Side-chain swaps in a nanobody against an SCP2 domain protein

The starting design was a nanobody that sat across a helix and a strand of an SCP2 domain-containing protein from an Acidobacteriota bacterium. All structures and outcomes here were computed, not measured.

Target: MNPTAANVQGNADLAFPSFSKRAARRMIQRAFVLAGRDRNVRQHTRSARIATLWVLEDWEFDWTVILDRGRVSIERRPVKRPDLTLTWPSAAGFFRLIEAGGDAEAEIKREGDPAAWAKARPLLHAFCTCLRQVLADPVDENGVSLV

Starting nanobody: QVQLVESGGGLVQAGGSLRLSCAASGRTSSLLEMGWFRQAQGKEREFVATIIWSISLTYYTNSVKGRFTISRDDATNTVYLQMNSLKPEDTAIYYCAAAGRITAFDDGDEAFYDYWGQGTQVTVSS

With each chain numbered sequentially, CDR2 lay on the target's helix from Arg26 to Arg37, and CDR1 reached its Arg76. CDR3 followed the strand, where the binder's Gly100, Ile102 and Ala104 paired backbones with the target's Arg76, Ile74 and Val72. Every swap was in the binder, and each mutant was compared with its parent, the best design so far.

Leu31Glu with Ser56Gln ranked far worse. Leu31 had only grazed the target's Arg76, while Ser56 had rested against its Asp140. Glutamine may have been too long there, but the mutant could not be placed reliably, so the cause stayed open.

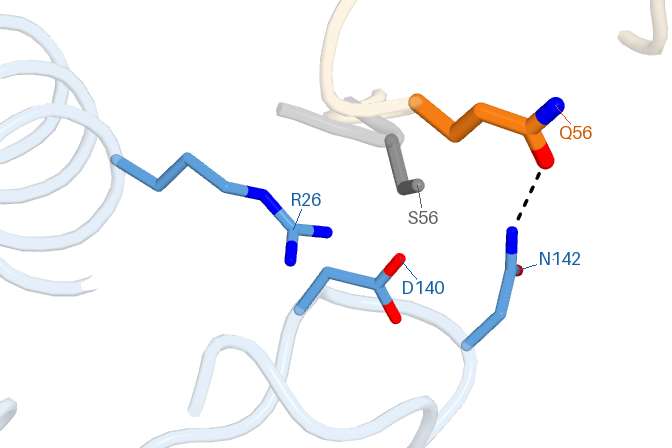
Ser56Gln near target Arg26, Asp140 and Asn142, with the old side chain gray, the new one orange and target residues blue. Here and below, any dashes link polar atoms that lie close in one sampled model; some don't hold up in repeat predictions, and the text doesn't count them.

With Ile55Leu and Asp107Asn, the modelled interface deteriorated sharply. Ile55 had nestled among the target's Arg26, Gln29, Arg30 and Val33, and Asp107 had formed salt bridges with its Arg42 and Arg71. No dependable pose emerged; altered branching, lost charge or both could have been responsible.

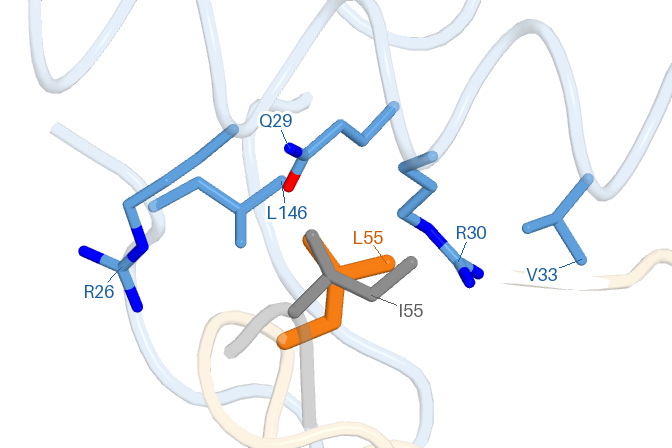
Ile55Leu among target Arg26, Gln29, Arg30 and Val33.

Leu57His plus Tyr59Trp ranked much worse. The old side chains had covered the target's Val33 and Arg37, respectively. A polar ring beside valine, or a bulky indole, might have fitted poorly, though the new contacts were uncertain.

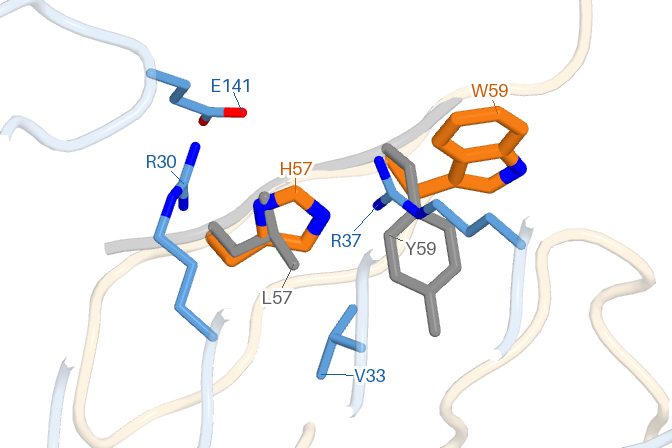
Leu57His and Tyr59Trp on the parent's pose, near target Val33 and Arg37.

Arg101Glu and Phe112Trp made the modelled interface far worse. Arg101 had formed a salt bridge with the target's Glu75, and Phe112 had leaned on its Arg71 and Ser73. Repulsion between glutamates was plausible, but I had no trustworthy pose and could not exclude the tryptophan.

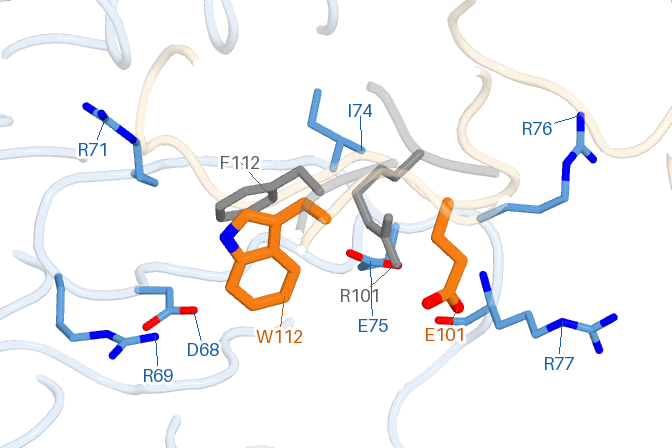
Arg101Glu and Phe112Trp on the parent's pose, near target Arg71 and Glu75.

The mutant carrying Leu32Asp and Asp107His ranked far below the parent and found no convincing placement. Leu32 had lain against the target's Arg76. As with asparagine, histidine at 107 removed the charge facing the target's Arg42 and Arg71, suggesting that this acid mattered.

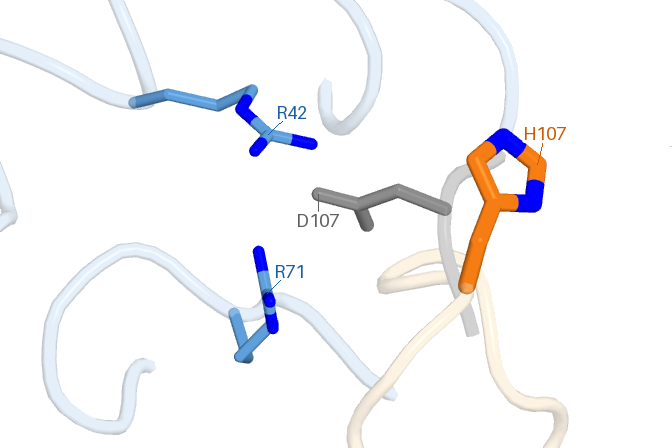
Asp107His on the parent's pose, beside target Arg42 and Arg71.

Ser54Arg with Leu57Phe also ranked far worse. Ser54 had made a backbone hydrogen bond with the target's Arg26, so arginine may have brought unwelcome bulk and positive charge. With the pose unresolved, I could not separate that from the new ring near the target's Val33.

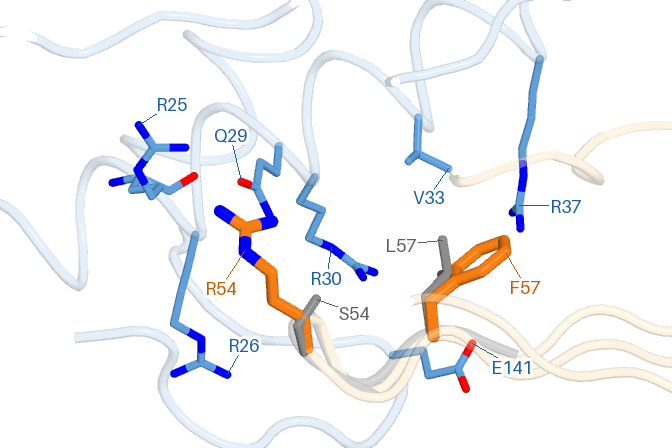
Ser54Arg and Leu57Phe on the parent's pose, near target Arg26, Val33 and Arg37.

After Tyr59Glu and Ala104Val, the modelled interface deteriorated badly, leaving no reliable geometry. Ala104 had tucked against the target's Val33 and Val72 while hydrogen bonding through its backbone, and a branched side chain may not have fitted. Glutamate could in principle have complemented the target's Arg37, although it sacrificed the tyrosine's packing.

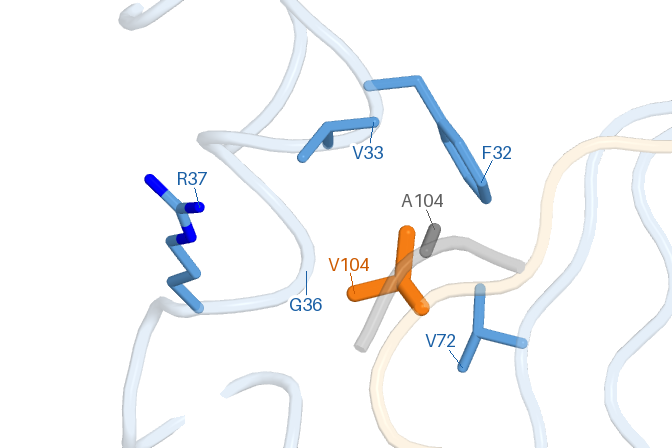
Ala104Val among target Phe32, Val33, Gly36, Arg37 and Val72.

Leu31Asn plus Ser56His ranked much worse and could not be positioned with confidence. The old contacts with the target's Arg76 and Asp140 hardly explained so large a drop. Again, a polar residue at 31 had come with a larger one at 56, and either might have hurt.

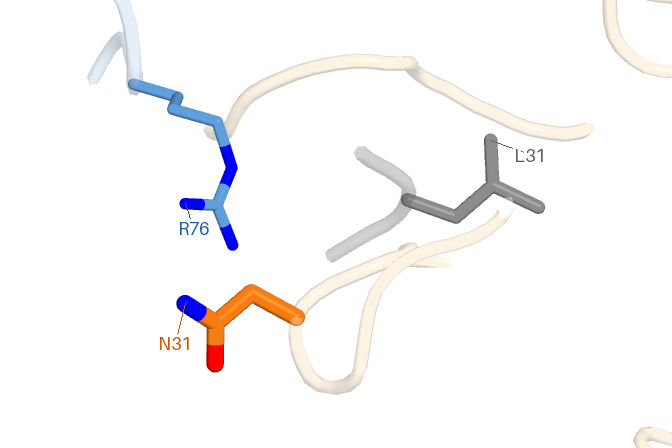
Leu31Asn on the parent's pose, near target Arg76.

Tyr59Phe with Asp106Glu left the ranking essentially unchanged. Phe59 kept contact with the target's Arg37 and reached its Val33, suggesting that the hydroxyl was dispensable. Glu106 added a salt bridge to the packing that aspartate had made with Arg37. However, the binder's Ile55 lost the target's Gln29 and Val33, perhaps cancelling the gains. The starting design remained the parent.

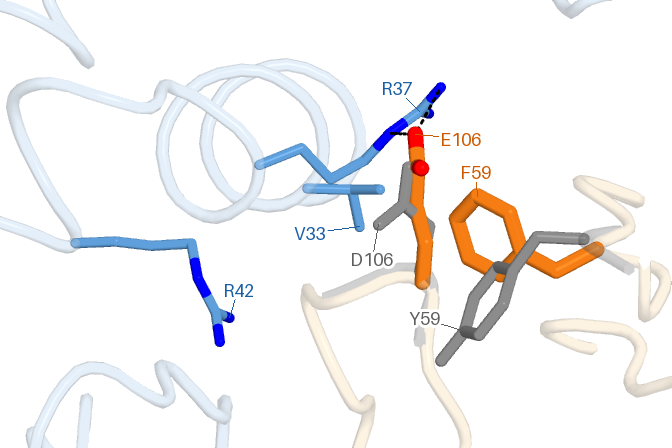
Tyr59Phe and Asp106Glu near target Val33, Arg37 and Arg42.

Tyr59His and Ala104Val together ranked far worse, with no credible pose. Valine at 104 had now fared poorly with different partners, strengthening the suspicion of crowding, though histidine might also have been a poor neighbour for the target's Arg37.

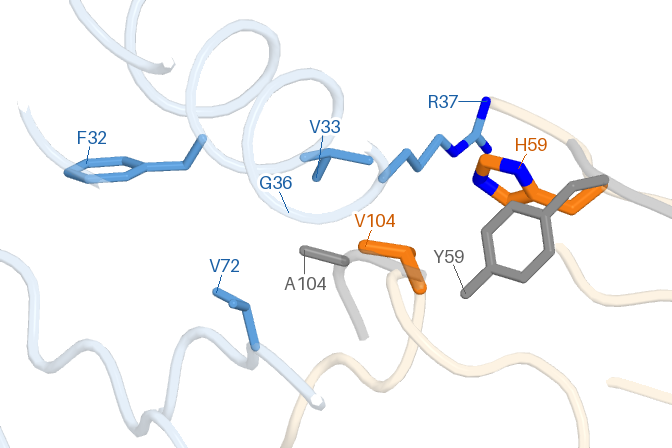
Ala104Val and Tyr59His on the parent's pose, near target Val33, Arg37 and Val72.

With Gly100Glu and Thr103Met, the modelled interface improved. Glu100 kept glycine's backbone hydrogen bond to the target's Arg76 and added a salt bridge to its Arg77. Thr103 had skimmed the target's Val33, Val72 and Ser73, whereas methionine brushed only Val72. The new charge pair therefore seemed the likelier contributor, though it was not tested alone. Elsewhere, the binder's Ser54 gained a hydrogen bond to the target's Gln29, Ile55 lost some helix packing, and Asp107 lost its bridge to the target's Arg42. This mutant became the parent.

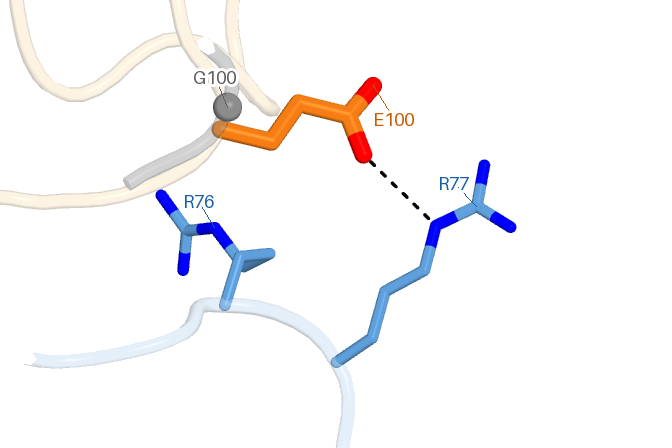
Gly100Glu beside target Arg76 and Arg77.

Leu57Phe with Tyr59Asp ranked better than that new parent. Tyr59 had been hydrogen bonded to the target's Arg37; aspartate formed a salt bridge instead and stayed packed against it. Phe57 retained leucine's contacts with the target's Val33 and Arg37, though not Glu141, and the binder's Ile55 recovered its helix packing. An acid and a flat ring both plausibly suited the arginine. In hindsight, this cast suspicion on Ser54Arg in the earlier Leu57Phe mutant, although the background differed. Both swaps were carried forward.

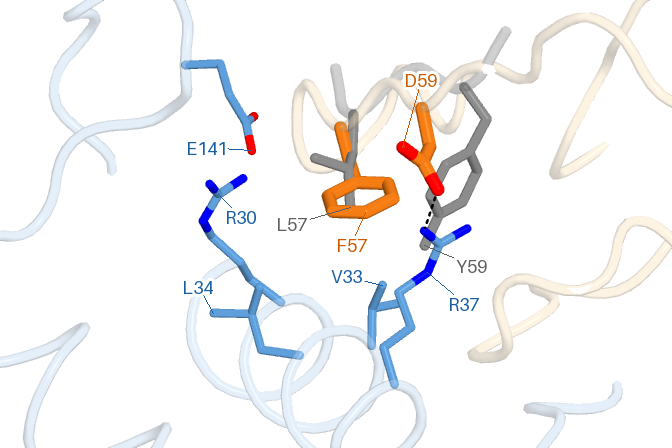
Leu57Phe and Tyr59Asp near target Val33, Arg37 and Glu141.

Asp109Asn and Phe112Tyr improved the modelled interface further. Position 109 gave up its salt bridge to the target's Arg71 and now scarcely reached it. Tyr112 kept the ring against Arg71 and added a hydrogen bond to the target's Asp68, which may have outweighed that loss. This mutant took over as parent.

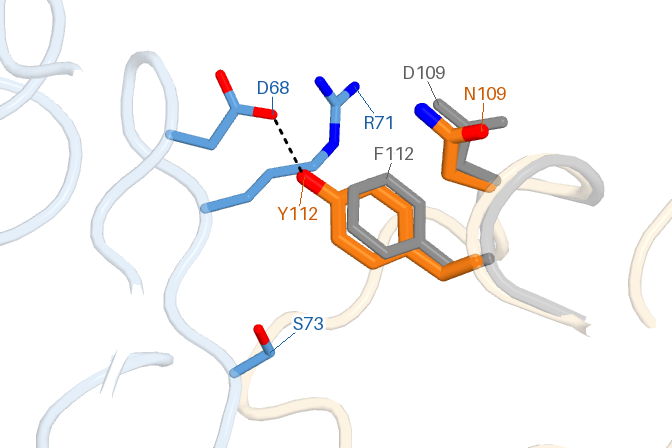
Phe112Tyr and Asp109Asn near target Asp68, Arg71 and Ser73.

Ser54Gly plus Asp106Arg ranked far worse, and its placement was uncertain. Asp106 had only lightly touched the target's Arg37, but arginine would have set like charges close together. Glycine might also have loosened the backbone that bonded to the target's Arg26.

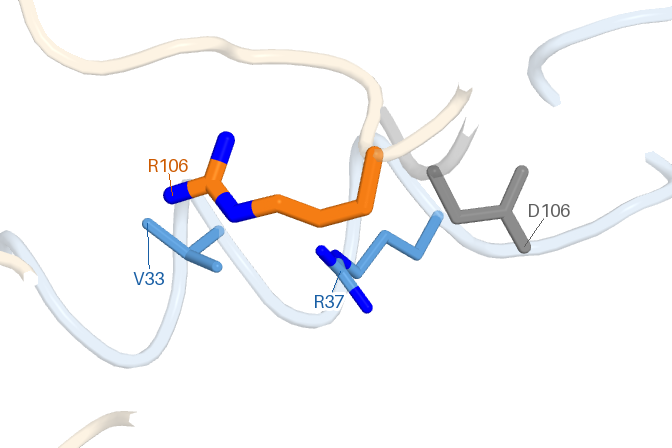
Asp106Arg on the parent's pose, near target Val33 and Arg37.

Phe57Tyr with Arg101Asn brought a steep deterioration of the modelled interface. The parent's Phe57 had lain against the target's Val33, Arg37 and Glu141, where a hydroxyl may not have fitted. Asparagine at 101, like glutamate earlier, could not form the salt bridge to the target's Glu75. Without a secure pose, both explanations remained inferences.

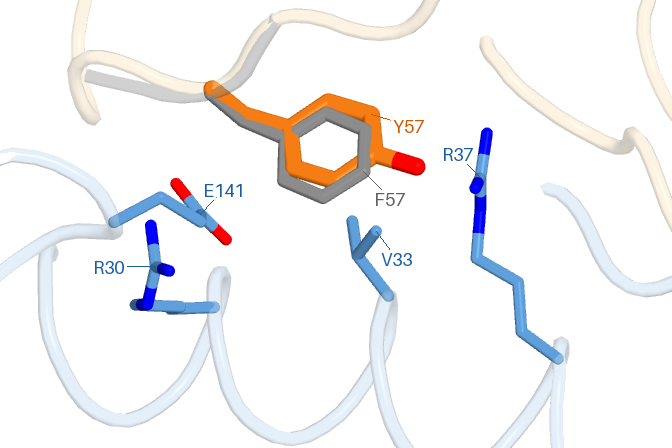
Phe57Tyr on the parent's pose, near target Val33, Arg37 and Glu141.

The best design overall carried Leu57Phe, Tyr59Asp, Gly100Glu, Thr103Met, Asp109Asn and Phe112Tyr, and ranked far better than the start. In its confidently predicted interface, Asp107 again bridged to the target's Arg42, while Glu100 kept its backbone bond but no longer showed the bridge to the target's Arg77.

Final nanobody: QVQLVESGGGLVQAGGSLRLSCAASGRTSSLLEMGWFRQAQGKEREFVATIIWSISFTDYTNSVKGRFTISRDDATNTVYLQMNSLKPEDTAIYYCAAAERIMAFDDGNEAYYDYWGQGTQVTVSS

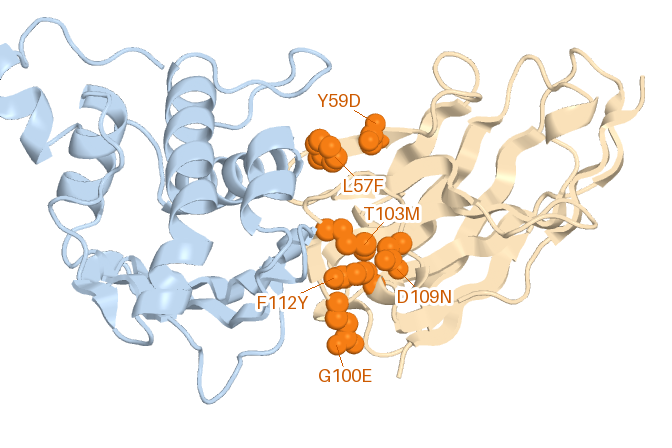
The final complex, with the target pale blue, the binder pale orange and side chains that differ from the start as orange spheres.

Against this arginine-rich surface, the predictions favored a CDR3 paired with the target's strand through binder positions 100, 102 and 104, with a small alanine at 104. They favored matched charges: Asp59 facing the target's Arg37, Asp107 facing its Arg42 and Arg71, Arg101 facing its Glu75 and, less certainly, Glu100 near its Arg77. The preferred packing put the binder's hydrophobic Ile55 and Phe57 over the target's Val33, and Tyr112 against its Arg71 within hydrogen-bonding reach of its Asp68. Because swaps came in pairs, the warnings were tentative, but the predictions disfavored losing the charge at 101 or 107, enlarging 104, placing arginine at 54 or 106, and combining a polar 31 with a larger 56.